Student: The site on this leucine rich repeat-containing protein from Candidatus Electronema aureum mixes aromatic rings, acidic side chains and exposed backbone. How does a nanobody cover the greasy parts while satisfying the polar ones?

The target is: MSKEEALRRIKEAAETGATELNLDFQKLTELPLELFQLTNLTCLALVHNHLTSLPPEIVQLTNLRELWLYGNPLTSPPIEIAYKGIKAIREYFAAAKEGTKE

The starting nanobody is: QVQLVESGGGLVQAGGSLRLSCAASGATISTFLMTWFRQAPGKEREFVAAVSASSSFTTYLPSVKGRFTISRDNAKNTVYLQMSSLKPEDTAVYYCGGLSNSDVMLNPTIDYWGQGTQVTVSS

The predicted pose of the binder on its target:
């Protein structure tokens, strides 16, 4: 139900070229992969979902200036990294990617 | 020193309206993400609403969406919560919160809290 509404909003944002997307209170346990195609986004709200992690694909949103994550049970990135800002989050995933390549 | 001072609370009948104000001093809040939280007796503080620094992006607790409106007036260094169609379950102390210089909103990322203003909705 809430995943279906999130996908509808993502599709609408893609069709309109939206720069802002609200996915608050959608009971999401993971972010739909379609979200990461919205490279025009500057603001993404995910308040009060059930996200335990942000996927590495979040770094594909290169125009992102505001990310609202309040009320999620995040463990990755660690909260002390995440509240330092989007740059810190991107650096976290860049470091994790380097650590997994051999 | 940044201070947030809430006002506008009081006793109101169910179905009524109140406008809460949160006046800031010690910093200009034009770049802050501003929030309202509330705490009812015996309950944990809960998120009510937030407005982005741009004021074009807002979020609401679902139970208040359509009844409450958060807004800001950067010239007055003040944020508001317009509450309408009030219900007894809206009874709580309402707290204003501010997040400075961060592009990420997280628990517990709120940098500044006010002392709160009591809202009581009688049936």
């Amino acid at each position: 139900m809430s995943k279906e509404e999130a996908l509808r909003r993502i599709k609408e944002a893609a069709e309109t070229g939206a720069t802002e997307l609200n996915l608050d209170f959608q009971k999401l346990t993971e972010l739909p992969l379609e979200l990461f195609q919205l490279t025009n986004l500057t603001c993404l709200a995910l308040v009060h979902n059930h996200l335990t992690s942000l996927p590495p694909e979040i770094v594909q949103l290169t125009n992102l200036r505001e990310l609202w994550l309040y009320g999620n049970p995040l463990t990755s990135p660690p909260i002390e990294i995440a509240y330092k800002g989007i740059k810190a989050i991107r650096e976290y995933f860049a470091a994790a990617k380097e650590g997994t390549k051999e | 020193q940044v201070q947030l001072v809430e006002s506008g609370g009081g006793l109101v009948q169910a179905g009524g309206s109140l406008r809460l104000s949160c006046a800031a001093s010690g910093a200009t809040i034009s770049t802050f993400l501003m929030t309202w939280f509330r705490q009812a007796p015996g309950k944990e503080r809960e998120f009510v609403a937030a407005v982005s620094a741009s004021s074009s992006f807002t979020t609401y607790l679902p139970s208040v969406k359509g009844r409450f409106t958060i807004s800001r007036d950067n010239a007055k260094n003040t944020v508001y919560l317009q509450m309408s169609s009030l219900k007894p379950e809206d009874t709580a102390v309402y707290y204003c919160g501010g997040l400075s210089n961060s592009d990420v909103m997280l628990n517990p990322t709120i940098d500044y809290w006010g002392q709160g203003t009591q809202v009581t909705v009688s049936s």

Tutor: Initially, the binder's CDR2 lies across the target's strands near E20 and W68, while CDR3 hydrogen-bonds to the backbone of target L67, L69 and Y70 and reaches the helix carrying Y83. Numbering is sequential along each chain, without an antibody scheme. All structures and binding effects here are computed, and none has been tested experimentally.

Student: Does the binder gain or lose affinity with L to Y at position 106?

Tutor: Neither, by prediction, so the starting sequence remains the working design. Leucine rests against target L69, A82 and Y83. Tyrosine gives up Y83, reaches L74 and I79, and hydrogen-bonds to the L74 backbone. There seems to be room for a ring, but no net reward.

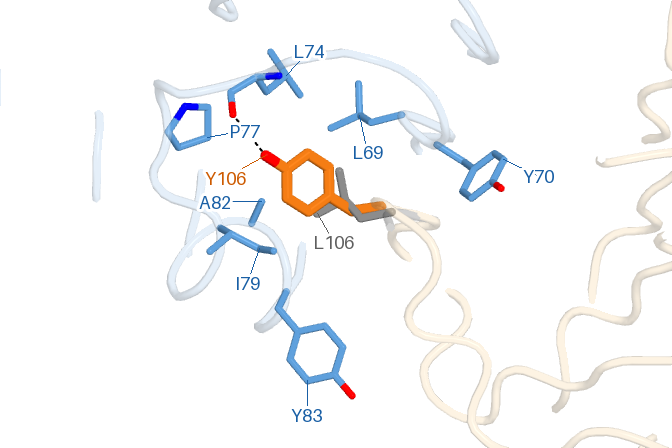
L to Y at position 106, with the old side chain gray, the new one orange, and target residues including L69, L74, I79 and Y83 blue. Dashes in these pictures mark polar contacts in a single prediction; the text goes by what most predictions agree on, which may be fewer bonds.

Student: How does V to W at position 104 fare?

Tutor: It is predicted to fare worse, and valine stays. Valine sits against target G85 and I86, whereas tryptophan cannot be placed reliably. The large ring may not fit so near the target's backbone, though that is an inference.

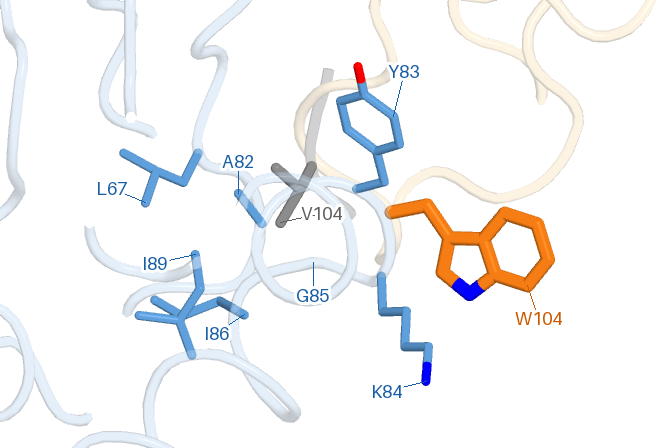
V to W at position 104, beside target G85, I86 and I89.

Student: What would you expect from L to I at position 106 with N to E at position 107?

Tutor: Expect stronger binding, probably. Isoleucine keeps target L69 and Y83 and trades A82 for I79. Glutamate, like asparagine, lies against target Y70 and bonds to the G71 backbone. Binder S52 also gains a hydrogen bond to target E66. Neither mutation can be credited alone, and both enter the working design.

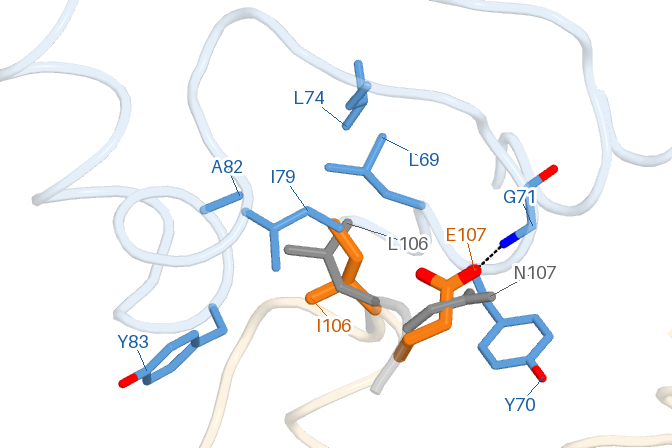
L to I at position 106 and N to E at position 107, with target L69, Y70, G71, I79 and Y83.

Student: Do F to L at position 57 and D to E at position 103 make a better binder?

Tutor: No, predicted binding is about the same, and neither is kept. Leucine retains target E20, A45 and W68 but covers less of the strands than phenylalanine. Glutamate preserves aspartate's backbone bond with target L67 and its bond to the I86 backbone, and adds contact with G85.

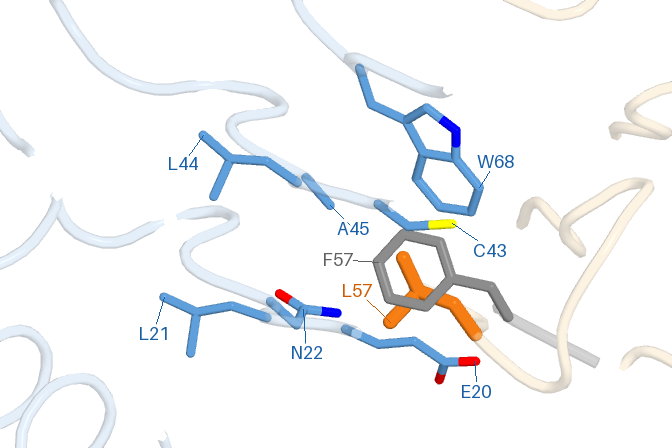
F to L at position 57, facing target E20, A45 and W68.

Student: What follows from I to L at position 106, P to G at position 108 and T to S at position 109?

Tutor: Improvement, as modeled, and this becomes the working design. The restored leucine adds target A82 to isoleucine's contacts. Glycine, like proline, only grazes target Y83, and serine leans on that ring as threonine does. CDR2 also gains hydrogen bonds to target E20 and E66. A more flexible CDR3 may let the binder settle better, but the mutations' effects cannot be separated.

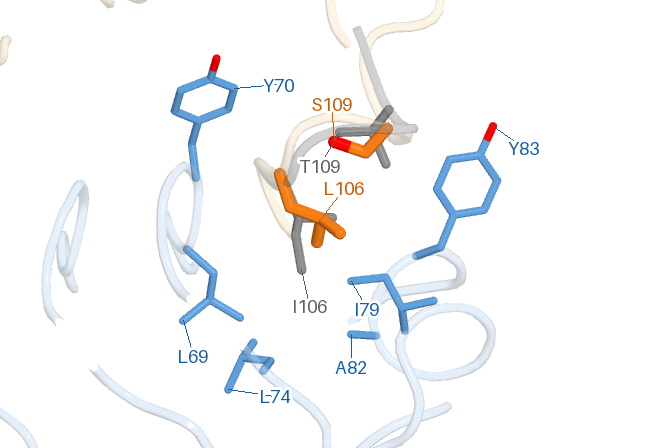
I to L at position 106 and T to S at position 109, near target L69, I79, A82 and Y83.

Student: Is affinity gained or lost with G to V at position 108?

Tutor: The prediction shows neither, so glycine stays. Valine makes fuller contact with target Y83, while CDR2 loses some hydrogen bonds and forms others. Glycine's flexibility therefore seems dispensable here.

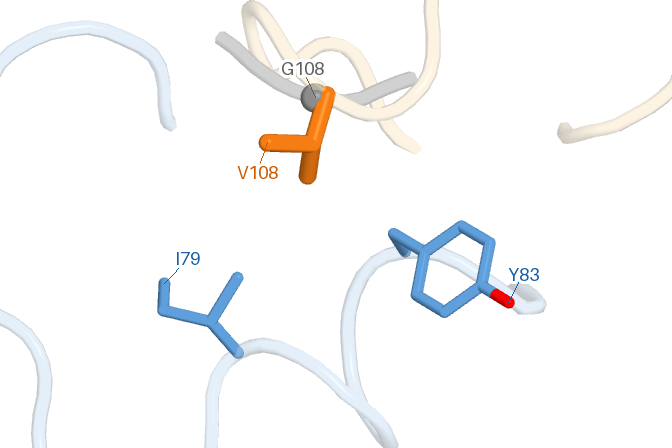
G to V at position 108, with target I79 and Y83.

Student: How does F to N at position 57 compare with the working design?

Tutor: It fares worse in the prediction and is dropped. Asparagine still meets target E20, C43 and W68, with a backbone bond to E20, but loses L21, N22 and A45. Since the earlier leucine variant holds level, polarity may matter more here than size.

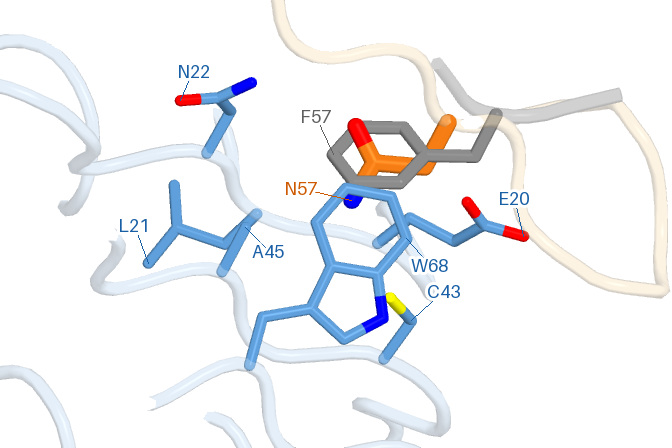
F to N at position 57, among target E20, L21, N22, C43, A45 and W68.

Student: What should I expect from S to L at position 102, M to R at position 105 and G to F at position 108?

Tutor: Expect much weaker binding, so none is kept. Leucine loses serine's bond to the target's Y83 backbone and finds no lasting partner. Arginine forms a salt bridge with target E66 but gives up methionine's packing against Y70, which the new phenylalanine now touches. Placing a charge beside the aromatic rings may be costly, though any of these mutations could contribute.

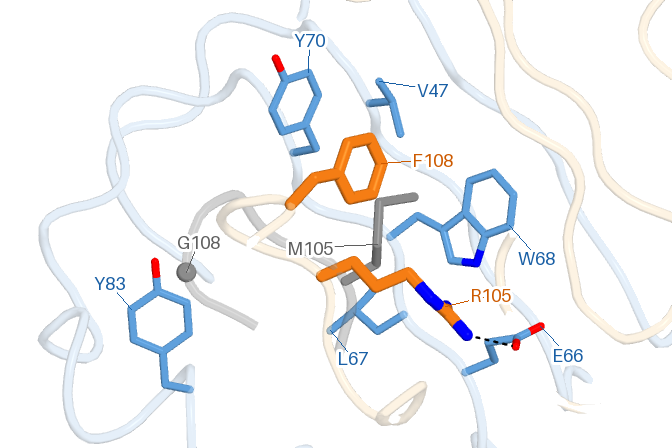
M to R at position 105 and G to F at position 108, with target E66, W68, Y70 and Y83.

Student: Does L to D at position 33 improve the binder?

Tutor: No, it is predicted to be worse, and leucine stays. This CDR1 leucine lies against target W68. Aspartate hydrogen-bonds to that tryptophan but brings negative charge close to target E66. Repulsion and lost nonpolar contact probably outweigh the new bond.

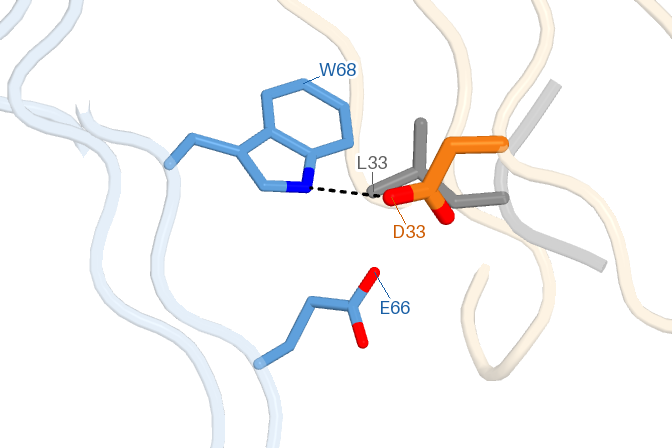
L to D at position 33, beside target E66 and W68.

Student: Give me a verdict on M to L at position 105.

Tutor: Improvement, by prediction, so leucine joins the working design. Both residues pair their backbone with target L67, L69 and Y70 and nestle against W68 and Y70. The contacts don't explain the gain. Possibly leucine, being less flexible, gives up less freedom on binding.

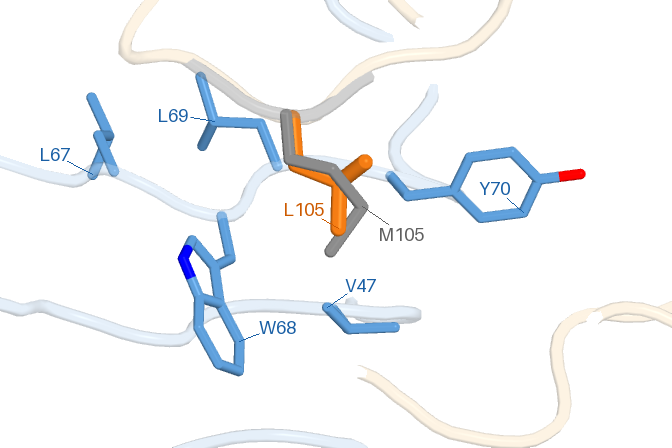
M to L at position 105, with target L67, W68, L69 and Y70.

Student: Does affinity rise or fall with S to T at position 52, L to I at position 105 and E to K at position 107?

Tutor: Predicted affinity falls steeply, and the working design stands. Threonine touches target E66 without serine's hydrogen bond. Isoleucine keeps the backbone pairing but loses packing against target Y70. Lysine only brushes that ring and lacks glutamate's bond to target G71. The blame cannot be pinned on any one of them.

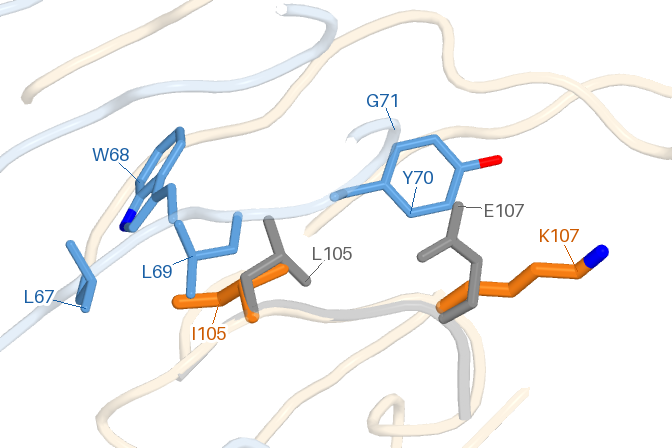
L to I at position 105 and E to K at position 107, near target W68, Y70 and G71.

Student: How does the variant with S to K at position 52 and D to N at position 103 fare?

Tutor: Worse, as modeled, so it is set aside. Lysine forms a salt bridge with target E20, but the hydrogen bonds from binder positions 52 to 54 to target E66 disappear. Asparagine keeps aspartate's bonds and adds one to the target's R65 backbone. The disturbance around E66 is a plausible cause.

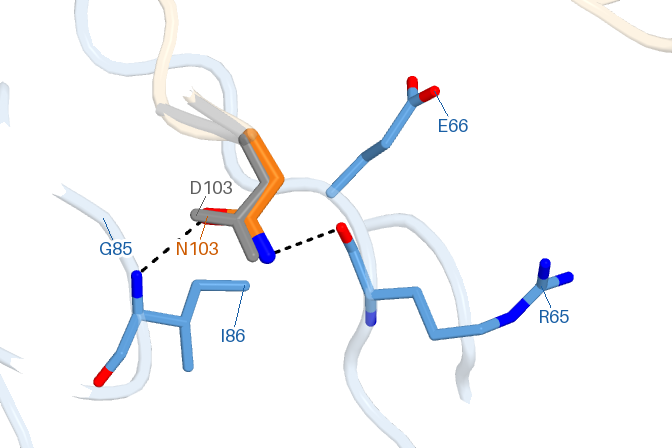
D to N at position 103, with target R65, E66, G85 and I86.

Student: What would you expect from S to W at position 52 alone?

Tutor: Expect far weaker binding, so serine stays. Tryptophan spreads over target C43, L44, A45, E66 and W68, but the side-chain bond to E66 goes, and binder F57 loses touch with target A45. The ring probably crowds a space suited to a small polar group.

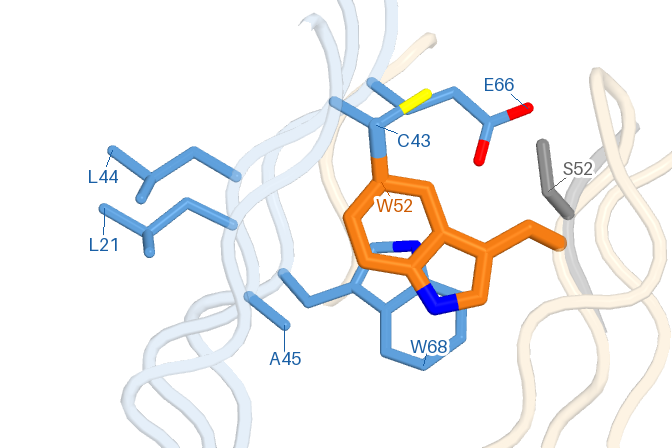
S to W at position 52, facing target C43, A45, E66 and W68.

Student: Do S to G at position 52, A to S at position 53 and S to P at position 109 make a better binder?

Tutor: No, a far worse one by prediction, and none carries forward. Glycine hardly reaches target E66 or W68. The new serine adds a side-chain bond to E66, but binder S54 loses its backbone bond there. Proline still meets target Y83. Losing the hydroxyl at position 52 or stiffening CDR3 could each be responsible.

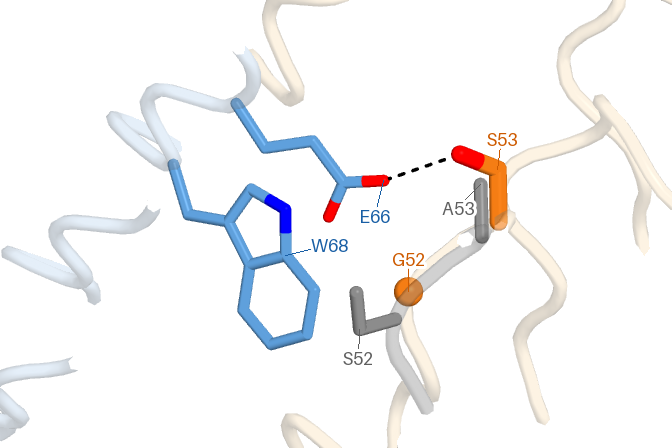
S to G at position 52 and A to S at position 53, beside target E66 and W68.

Student: What comes of S to K at position 52 with S to E at position 54?

Tutor: Decline, in predicted binding, so both serines stay. Lysine again swaps the hydrogen bond to target E66 for a salt bridge with E20, and here it also approaches the target's positive R65. Glutamate loses serine's backbone bond to E66 and has no stable contact. The salt bridge apparently cannot repay those costs.

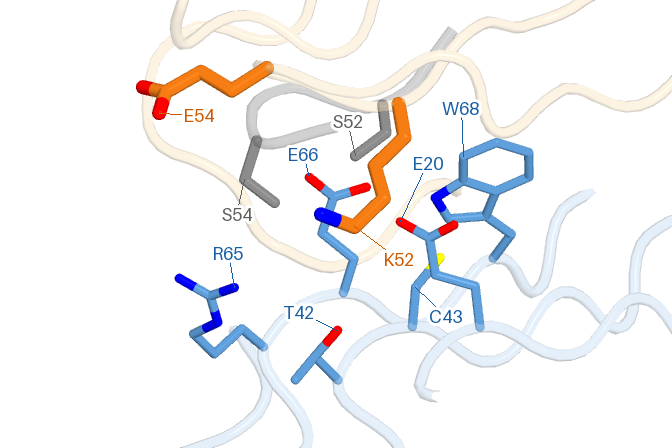
S to K at position 52 and S to E at position 54, with target E20, R65, E66 and W68.

Student: Does L to H at position 105 gain or lose affinity?

Tutor: It loses a great deal of predicted affinity, and leucine stays. Histidine keeps the backbone pairing and the contacts with target W68 and Y70, so these don't explain the drop, although CDR2 loses bonds to target E20 and E66. Burying a polar ring here may cost more than it returns.

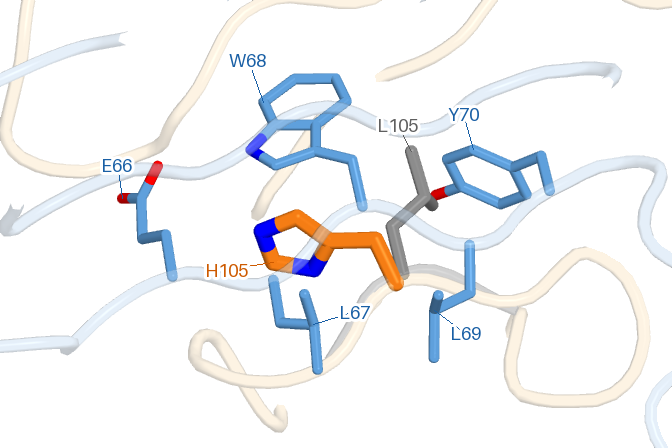
L to H at position 105, near target L67, W68, L69 and Y70.

Student: How do S to P at position 102 and E to D at position 107 fare together?

Tutor: About equally with the working design in the prediction, so neither is adopted. Proline loses serine's bond to the target's Y83 backbone. Aspartate keeps glutamate's contacts with target Y70 and G71, and its own backbone bonds to Y83. The changes may be individually mild, or they may cancel.

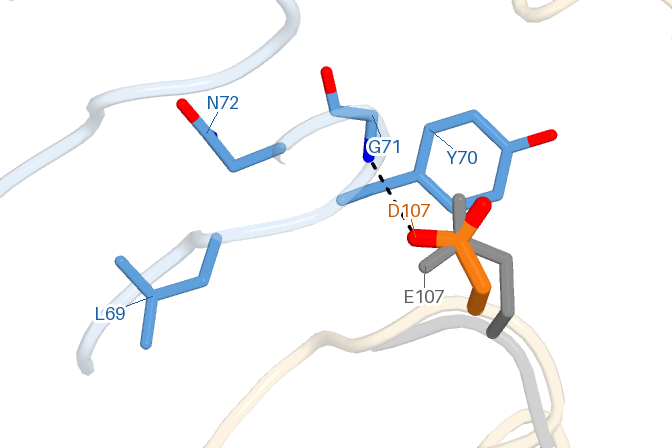
E to D at position 107, with target Y70, G71 and N72.

Student: What would you expect from F to L at position 57 on its own?

Tutor: Expect roughly unchanged binding, so phenylalanine remains. Leucine lets go of target L21 and A45, keeps E20, N22, C43 and W68, and bonds to E20 through its backbone. Set beside the asparagine variant, this suggests that nonpolar character matters and an aromatic ring is optional.

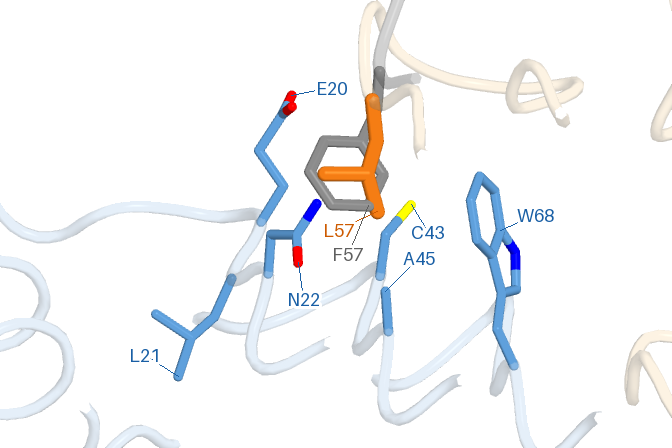
F to L at position 57, among target E20, N22, C43 and W68.

Student: Is the binder better with S to W at position 54 and S to Y at position 102?

Tutor: No, it is predicted to be much worse, and both are dropped. Tryptophan lies against target R65 and E66 without serine's backbone bond to E66. Tyrosine also meets E66, losing the bond to the target's Y83 backbone. These rings may shield charged groups from water without supplying polar partners.

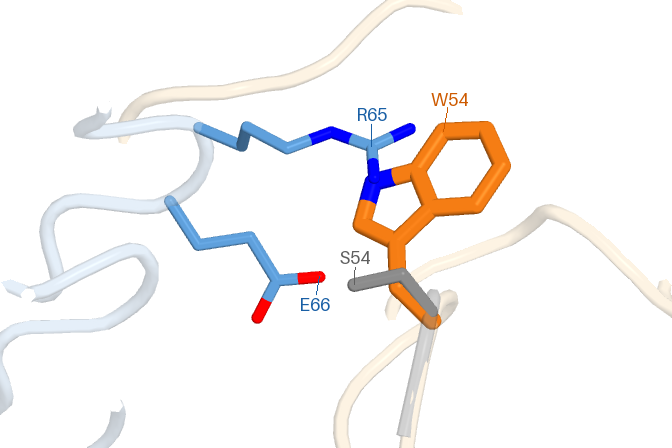
S to W at position 54, beside target R65 and E66.

Student: Which design comes out best overall?

Tutor: The working design that takes up M to L at position 105. It also carries N to E at position 107, P to G at position 108 and T to S at position 109, with the original leucine back at position 106. It is predicted to bind far better than the start.

Its sequence is: QVQLVESGGGLVQAGGSLRLSCAASGATISTFLMTWFRQAPGKEREFVAAVSASSSFTTYLPSVKGRFTISRDNAKNTVYLQMSSLKPEDTAVYYCGGLSNSDVLLEGSIDYWGQGTQVTVSS

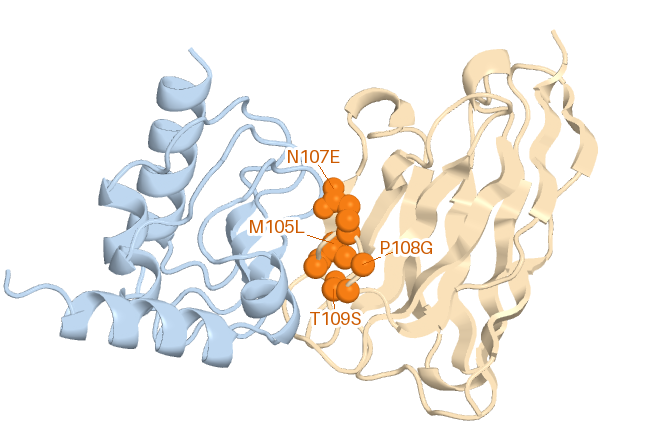
The whole final complex, with the target pale blue, the binder pale orange and the side chains that differ from the start as orange spheres.

Student: What does this target want from a binder?

Tutor: The predictions favor nonpolar cover for target W68 and Y70, supplied by binder L33, F37, F47, A50, F57 and L105, along with backbone pairing from binder positions 103 and 105. Leucine does best among the residues tried at position 105, and either phenylalanine or leucine serves at position 57. Elsewhere in CDR3, they favor a compact valine at 104, a hydrophobic side chain at 106 facing target L69 and the nearby helix, and a residue at 107 that can bond to the target's G71 backbone, such as glutamate or aspartate. In CDR2, they favor serine at 52, which joins the neighboring backbone in bonding to target E66. Every variant replacing it does worse, though only tryptophan is tried alone.

They argue against bulk at binder positions 52 and 104, negative charge at 33, asparagine at 57, histidine at 105, and large rings at 54 and 102 together. An added salt bridge or a wider footprint is no guarantee of better predicted binding. What the predictions favor is well-fitted nonpolar side chains over the target's rings, with small hydrogen-bonding groups at its acidic edge.